The surface this nanobody covers takes in a helix, a short strand and the neighbouring loops of a Streptomyces cyclic-phosphate processing receiver domain-containing protein. All structures and binding changes here are computed, not measured.

Target sequence: MAGLYIDDLRNPQQPLDIARNSQEAINYVKQNGCPSYISFDHDLGGDDTAMNFVKWLVEYDMDQNGTVIPENFDFNVHSAN

Starting nanobody: EVQLVESGGGLVQTGGSLRLSCTASGSISNFLLMGWYRQVPGTQYELVAGIFRRGRTLYEDSVKGRFTISRDNAKNTLYLQMNSLKPEDTGMYYCAGFSSSSGRRSWGQGTQVTVSS

Co-folded model of the target and the binder:
Amino acid sequence: MAGLYIDDLRNPQQPLDIARNSQEAINYVKQNGCPSYISFDHDLGGDDTAMNFVKWLVEYDMDQNGTVIPENFDFNVHSAN
Amino acid sequence: EVQLVESGGGLVQTGGSLRLSCTASGSISNFLLMGWYRQVPGTQYELVAGIFRRGRTLYEDSVKGRFTISRDNAKNTLYLQMNSLKPEDTGMYYCAGFSSSSGRRSWGQGTQVTVSS
């Protein structure tokens, strides 16, 4: 269980934790730390996008003196067909 | 401590194009995310385009289809091709890189883009 799947509609085919929007993903990171893998939907619904989450994550990591994002961090952007 | 230097800004008419370059003093292959930020005076920095280490790109909606981010790891250079420029694209553009190993965001000094109507 080393990853977070961020998607407003779909479920992952792998055993990943799930967030349905940027705020849920933010809460997840604040409570559990940043996982070593994140897969996010390019479009999270409405004006909520993967870019908005990435902006937040980078700023949060800097606010915490670089202790949030792990050294082996990797990510994927998945899309609907 | 990688140093980033932006170039390519200038004055351009509405509808014009500019290509920004960001040359690094060391390897950029270790950055998890590199991007271009812009700041209009009196506002916060806005990440307008990003490129992840594995090549995936992300854009703000206002620049999608007009701006293209790319990088050349062999030359330690990040690019932003800006087409169909609008007056609202005017601002100071900064190259930034994020590396988890240092825990710090590296910034350039910025390059001014001015789009006249």

Residues are numbered sequentially along each chain, not by an antibody scheme. Mutations are always in the binder, and each design builds on the running best, initially the starting nanobody.

Do L33V and F98L improve complementarity with the target?

Result: No, predicted binding worsens. Both mutations shrink hydrophobic side chains, in CDR1 and CDR3 respectively. Neither this design nor the start can be placed reliably on the target, so contacts cannot explain the loss.

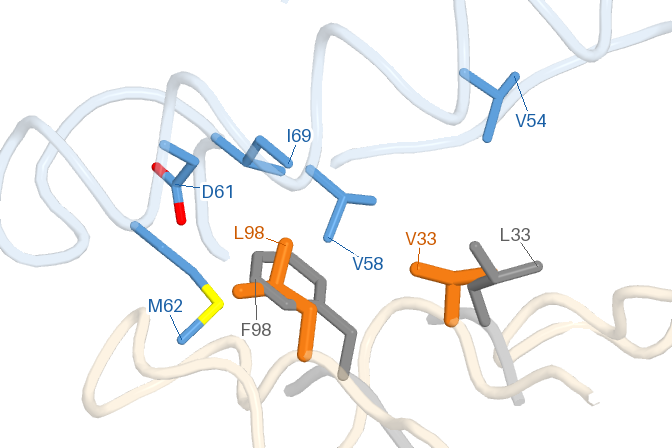
F98L and L33V near target Val54, Val58 and Asp61, with old side chains gray, new ones orange and target residues blue. In every panel, a dashed line is a polar contact in that particular model; the text follows the consensus of the predictions, so the two can differ.

Would L32M, F52I, S101L and R105W tighten or loosen the grip on the target?

Result: Loosen it, the model predicts. These mutations put new hydrophobic side chains in all three CDRs, yet the binding position stays uncertain and no single change can be blamed.

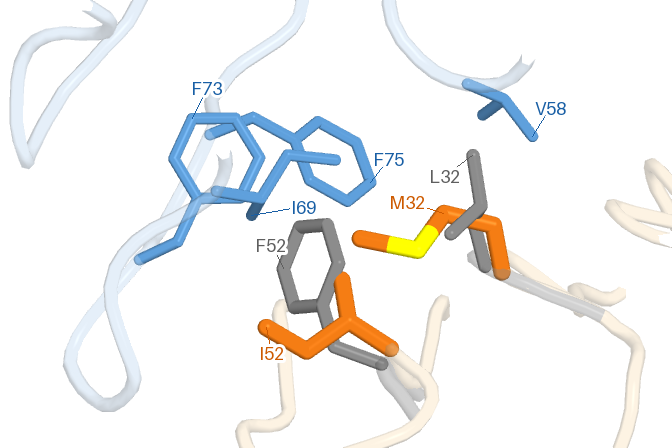
F52I and L32M, with the binders superimposed, near target Val58, Ile69, Phe73 and Phe75.

Say the binder takes F52Y, R56L, S100I and R105W. Gain, loss, or no real change?

Result: A predicted loss. Two positive charges go and CDR2 and CDR3 become greasier, but there is still no dependable interface to interpret.

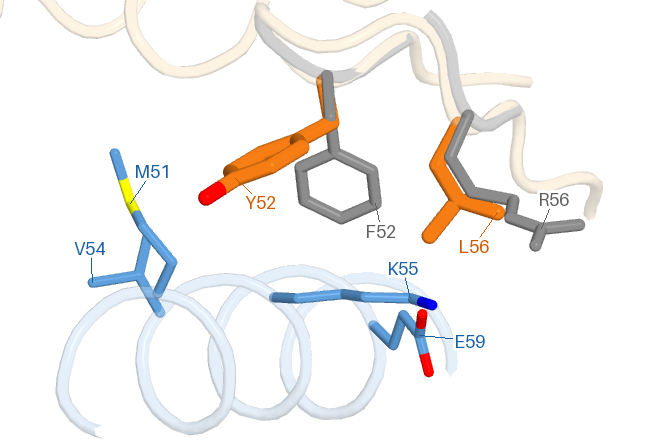
F52Y and R56L, with the binders superimposed, near target Met51, Val54, Lys55 and Glu59.

What does F98Y do to binding?

Result: It greatly enhances predicted binding and becomes the running best. The previously unsettled binder now has a well-defined position, with Tyr98 of CDR3 resting against Val58, Asp61 and Met62 on the target helix and hydrogen bonding to Asp61. Tyrosine adds only a hydroxyl to phenylalanine, so that group probably anchors a ring already suited to the nonpolar neighbours.

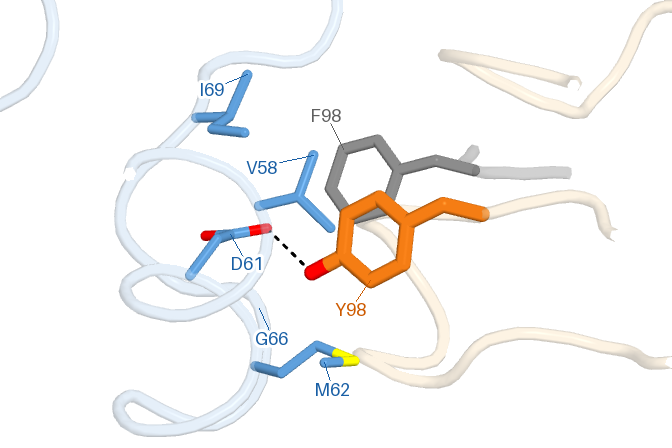
F98Y beside target Val58, Asp61 and Met62.

I need a binder at least as good as the running best. Does a design with L32P, L33P, Y59V and R105K clear that bar?

Result: No, it is predicted to fall far short, and its placement becomes unreliable. Binder Leu32 had contacted target Ile69 and Phe73, and binder Arg105 had formed a salt bridge with target Glu59; the other two positions made only glancing contact. Consecutive prolines may distort CDR1, though their effect is not isolated.

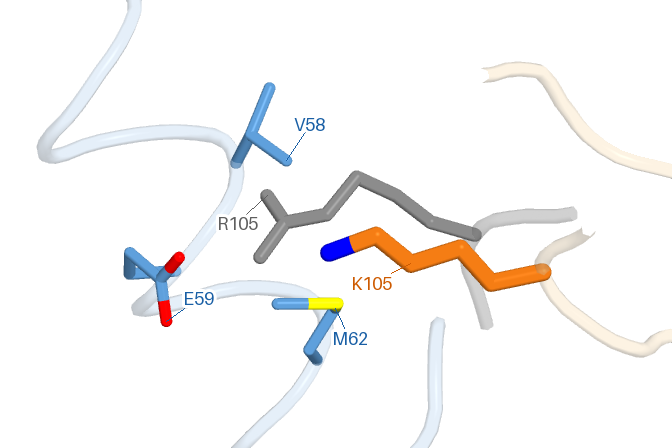
R105K, overlaid on the earlier complex, near target Val58, Glu59 and Met62.

Do R56K, Y59F, S100N and R105E improve the fit at the interface?

Result: No, predicted binding is about unchanged, and the running best stays. Binder Lys56 keeps contact with target Phe75 but loses the hydrogen bond to Asn76, while binder Asn100 retains only the bond to the target's Ile69 backbone. Salt bridges to target Glu59 and Lys55 vanish, although binder Glu105 still lies against target Met62. Those lost polar links appear dispensable here, perhaps because water competes for them.

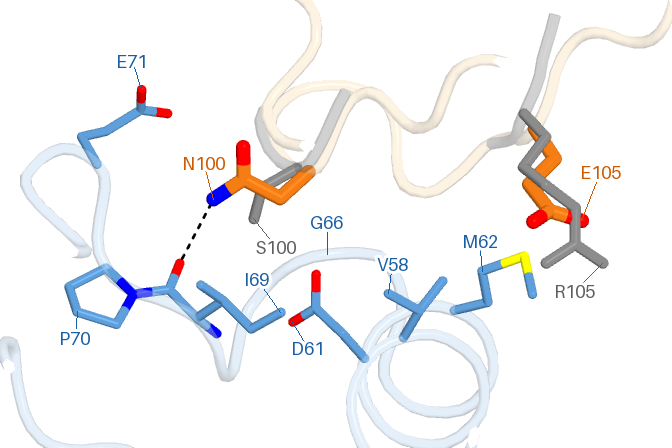
S100N and R105E near target Asp61, Met62, Gly66 and Ile69.

Would F52W tighten or loosen the grip?

Result: Loosen it, by prediction. Either ring at this CDR2 position sits against target Val54, Phe73 and Phe75. Elsewhere, binder Ser100 loses its hydrogen bonds to the backbone of target Gly66 and Ile69, suggesting that the larger ring alters how the binder sits without reaching new partners.

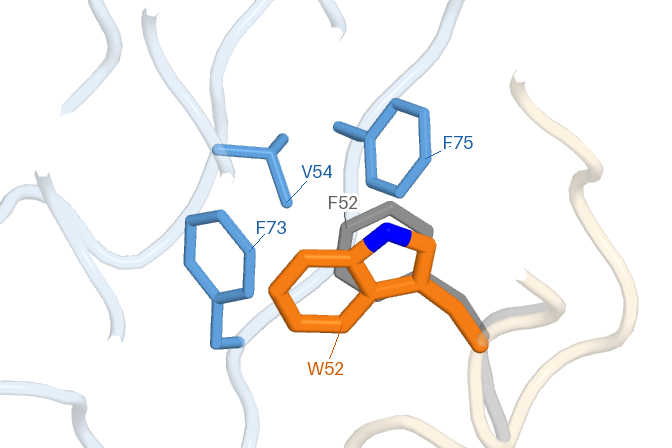
F52W beside target Val54, Phe73 and Phe75.

Suppose L32Y, Y98L, G103Q and R105F go in together. Gain, loss, or no real change?

Result: A large predicted loss, with no trustworthy placement. Binder Leu98 cannot make the tyrosine's hydrogen bond to target Asp61, nor can binder Phe105 form a salt bridge with target Glu59. Losing the tyrosine is a likely cause, but added bulk at binder positions 32 and 103 could contribute.

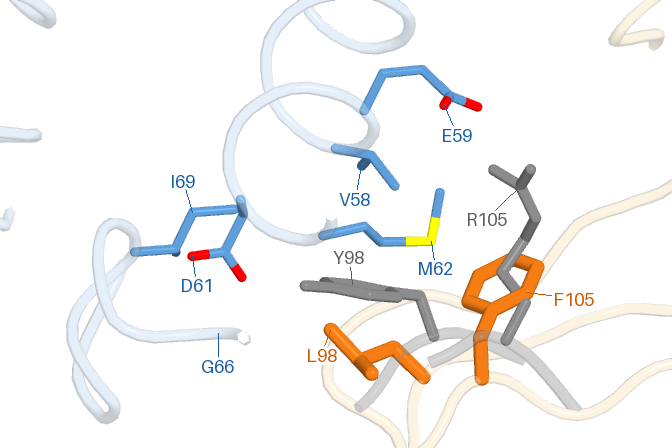
Y98L and R105F, overlaid on the earlier complex, near target Val58, Glu59, Asp61 and Met62.

How does R53G affect binding?

Result: It severely impairs predicted binding. Arg53 in CDR2 had hydrogen bonded to the backbone of target Glu71, and with glycine the binder has no clear position. This lone mutation shows that the arginine matters, probably through that bond, although glycine may also make the loop too flexible.

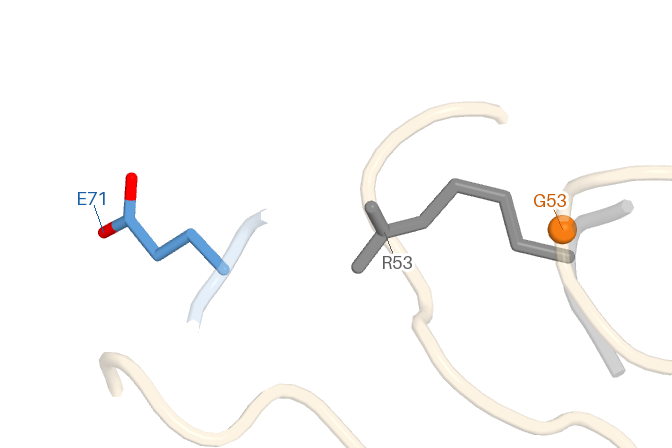
R53G beside target Glu71.

Does a design with R54N and G103I at least match the running best?

Result: No, its predicted binding falls far short, and the interface becomes uncertain. Binder Arg54 had rested against target Asp74, while binder Gly103 had grazed target Met62, Asn65 and Gly66. A branched isoleucine may not fit so near that target loop, though the two mutations cannot be separated.

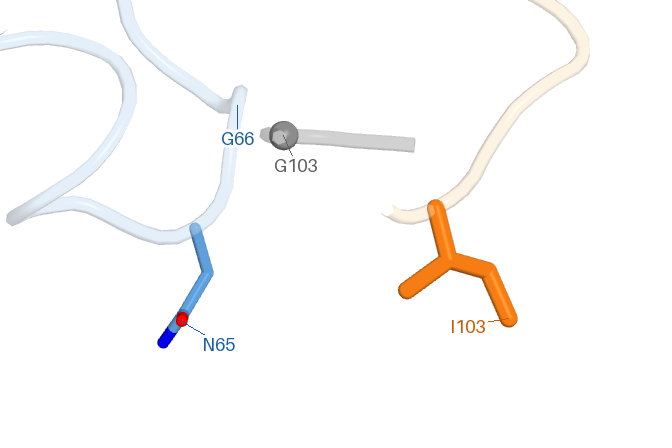
G103I, overlaid on the earlier complex, near target Asn65 and Gly66.

Do S100G and S101P improve complementarity?

Result: No, modelled binding worsens. Binder Ser100 had hydrogen bonded to target Asp61 and the backbone of Gly66 and Ile69; glycine only skims the surface, as does the new proline. Binder Arg56 also loses contact with target Phe75. Removing a side chain and reshaping the CDR3 backbone plausibly leave a looser fit.

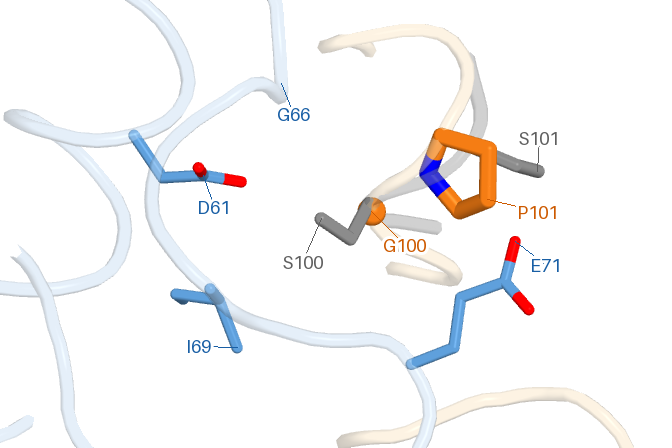
S100G and S101P near target Asp61, Gly66, Ile69 and Glu71.

Would R53G with G103L tighten or loosen the hold on the target?

Result: Loosen it greatly, in the model, leaving no reliable complex. The arginine that bonded to the backbone of target Glu71 is gone, and leucine adds bulk near target Asn65 and Gly66. Since R53G is very damaging alone, this says little about the leucine.

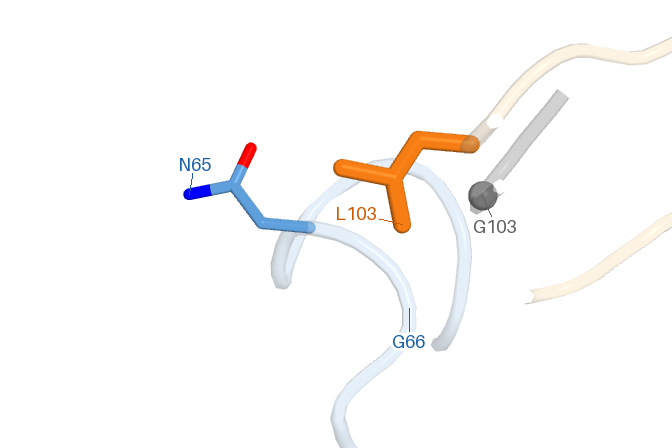
G103L near target Asn65 and Gly66.

Say we put S100T and G103A into the binder. Gain, loss, or no real change?

Result: A predicted gain, and both join F98Y in the running best. Each adds one methyl group to CDR3. Binder Thr100 trades the serine's hydrogen bonds for packing against target Ile69, and binder Ala103 settles against target Asn65, which glycine only brushed. Filling small gaps seems to outweigh the lost bonds, though either mutation could be responsible.

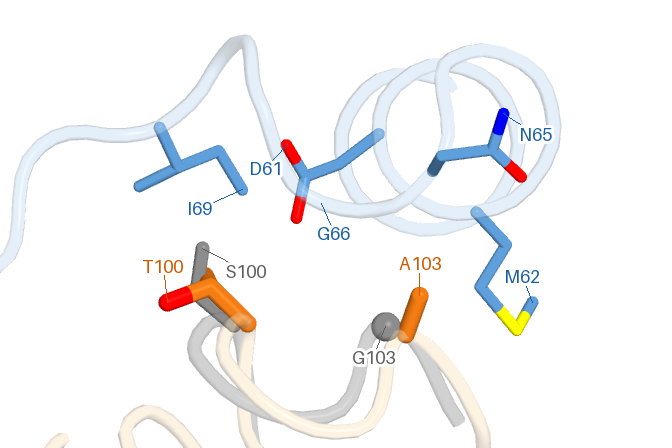
S100T and G103A near target Asp61, Asn65, Gly66 and Ile69.

What does F52W do to binding in this new background?

Result: It again impairs predicted binding. Tryptophan meets the same target residues as phenylalanine: Val54, Phe73 and Phe75. Binder Leu32 loses target Phe73, while binder Arg56 and Thr100 gain contacts with target Phe75 and Gly66 respectively. These mixed changes do not clearly explain the loss.

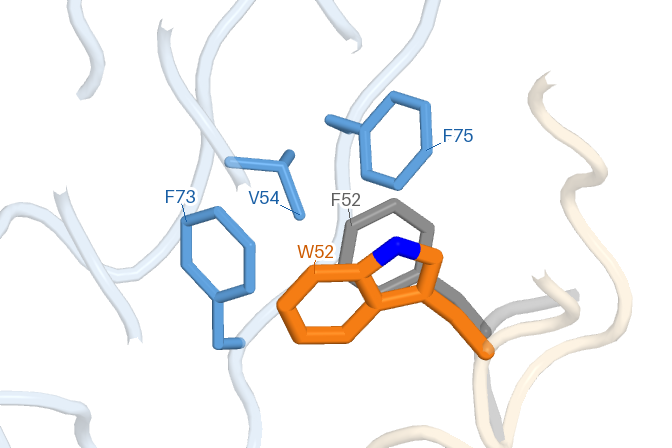
F52W with target Val54, Phe73 and Phe75 alongside.

I need to equal the running best or beat it. Do L33F, L58Y, A103L and R105N together manage that?

Result: No, the design is predicted to fall far short, and cannot be positioned with confidence. Leu58 in CDR2 had nestled among target Ala50, Met51, Val54 and Phe75, where tyrosine may be too large. Binder positions 33 and 103 also grow, and binder Asn105 cannot keep the salt bridge to target Glu59, so several causes are possible.

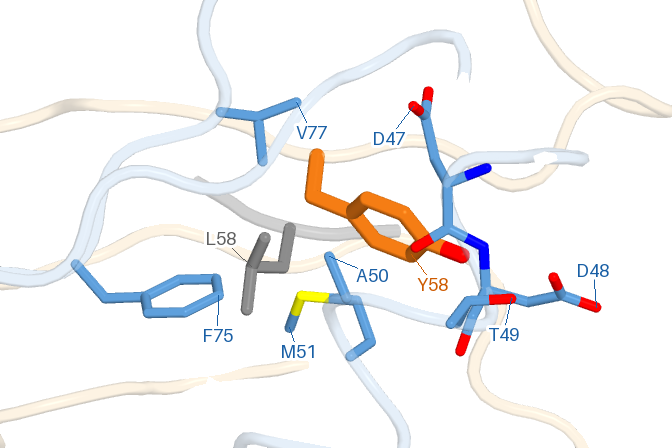
L58Y near target Ala50, Met51, Phe75 and Val77.

Do F52S, R54Y, Y98S and R105K make the interface more complementary?

Result: No, predicted binding worsens sharply and the binder shifts. Its Ser52 hydrogen bonds to target Asp74 but loses target Val54 and Phe73. Its Ser98 still bonds to target Asp61 but loses target Val58 and Met62, and the salt bridges to target Lys55 and Glu59 disappear. Hydrogen bonds apparently cannot replace the surface that two aromatic rings had covered.

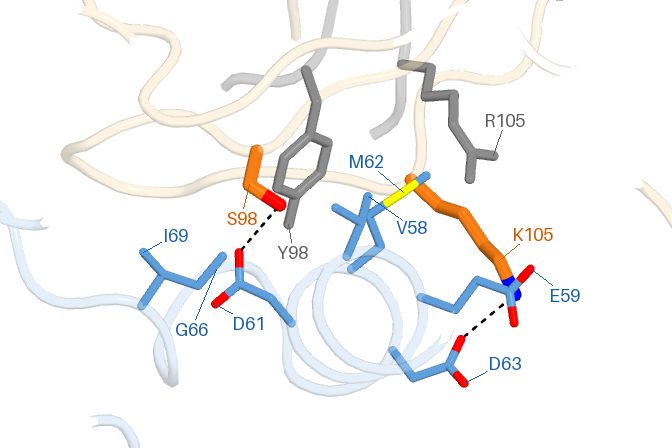
Y98S and R105K near target Val58, Glu59, Asp61 and Met62.

Would R54G, R56S, L58V and A103G tighten or loosen the grip?

Result: Likely neither; predicted binding is similar, and the running best stays. Binder Val58 keeps target Ala50 and Met51 but loses Val54 and Phe75, and the glycines only graze the target. Binder Ser56 hydrogen bonds to the backbone of target Phe75, which may partly compensate. The binder's arginines at 54 and 56 seem nonessential.

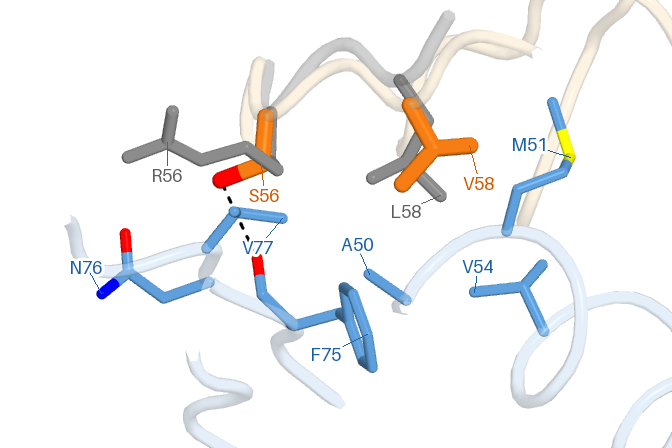
L58V and R56S near target Ala50, Met51, Phe75 and Asn76.

Suppose the binder acquires L32I, F52W, R54A and L58V. Gain, loss, or no real change?

Result: A predicted gain, and all four enter the running best. Binder Ile32 contacts target Glu71 instead of Ile69 and Phe73, while binder Trp52 covers target Val54, Phe73 and Phe75. Binder Val58 gives up target Phe75, and binder Ala54 stays against target Asp74, which gains a salt bridge from binder Arg56. Because F52W alone twice does worse, changes around it may make room for the ring, or the other mutations may simply outweigh its cost.

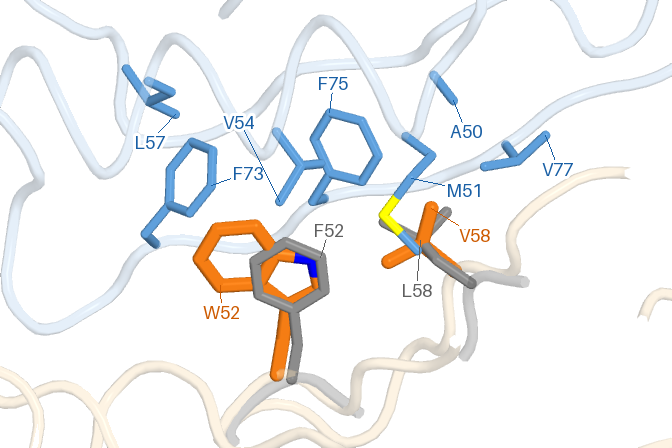
L58V and F52W near target Ala50, Met51, Val54, Phe73 and Phe75.

What do T100Y and A103H do to binding?

Result: They greatly impair predicted binding. Binder Thr100 had lain against target Gly66 and Ile69 and hydrogen bonded to Glu71; tyrosine instead rests on target Pro70 and Glu71, without that bond. Binder His103 leaves target Asn65 for Gly66, bonding to its backbone. Despite the new contacts, one or both rings are probably too bulky for this loop.

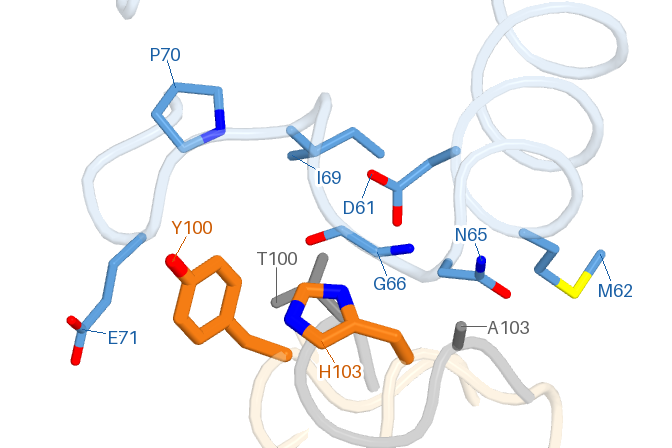
T100Y and A103H near target Asn65, Gly66, Ile69, Pro70 and Glu71.

The best design overall carries L32I, F52W, R54A, L58V, F98Y, S100T and G103A, and is predicted to bind far better than the start.

Its sequence: EVQLVESGGGLVQTGGSLRLSCTASGSISNFILMGWYRQVPGTQYELVAGIWRAGRTVYEDSVKGRFTISRDNAKNTLYLQMNSLKPEDTGMYYCAGYSTSSARRSWGQGTQVTVSS

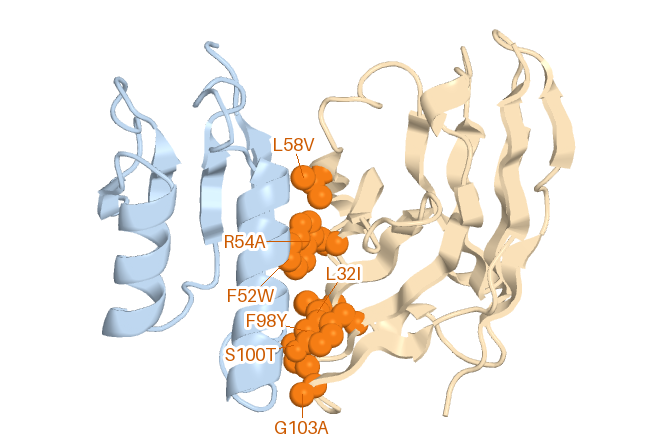
The final complex, with the target pale blue, the binder pale orange and side chains that differ from the start as orange spheres.

Against this target, the predictions favor two aromatic contacts supported by well-placed hydrogen bonds. Binder position 98 prefers tyrosine, whose ring covers target Val58 and Met62 while its hydroxyl reaches Asp61. Binder position 52 prefers an aromatic ring over target Val54, Phe73 and Phe75: phenylalanine, or tryptophan when accompanied by L32I, R54A and L58V. Binder Arg53 is worth keeping for target Glu71, with which it forms both a backbone hydrogen bond and a salt bridge in the final model.

Around these, the predictions favor modest side chains: leucine or valine at binder position 58, facing target Ala50 and Met51, leucine or isoleucine at binder position 32, and small residues such as binder Thr100 and Ala103 against the target loop. The binder's arginines at 54, 56 and 105 appear more replaceable. The clearest change to avoid is R53G. Designs with prolines in CDR1, bulky residues at binder positions 58, 100 or 103, or serines replacing the two aromatics also fare poorly in the model, although that evidence comes from combined mutations.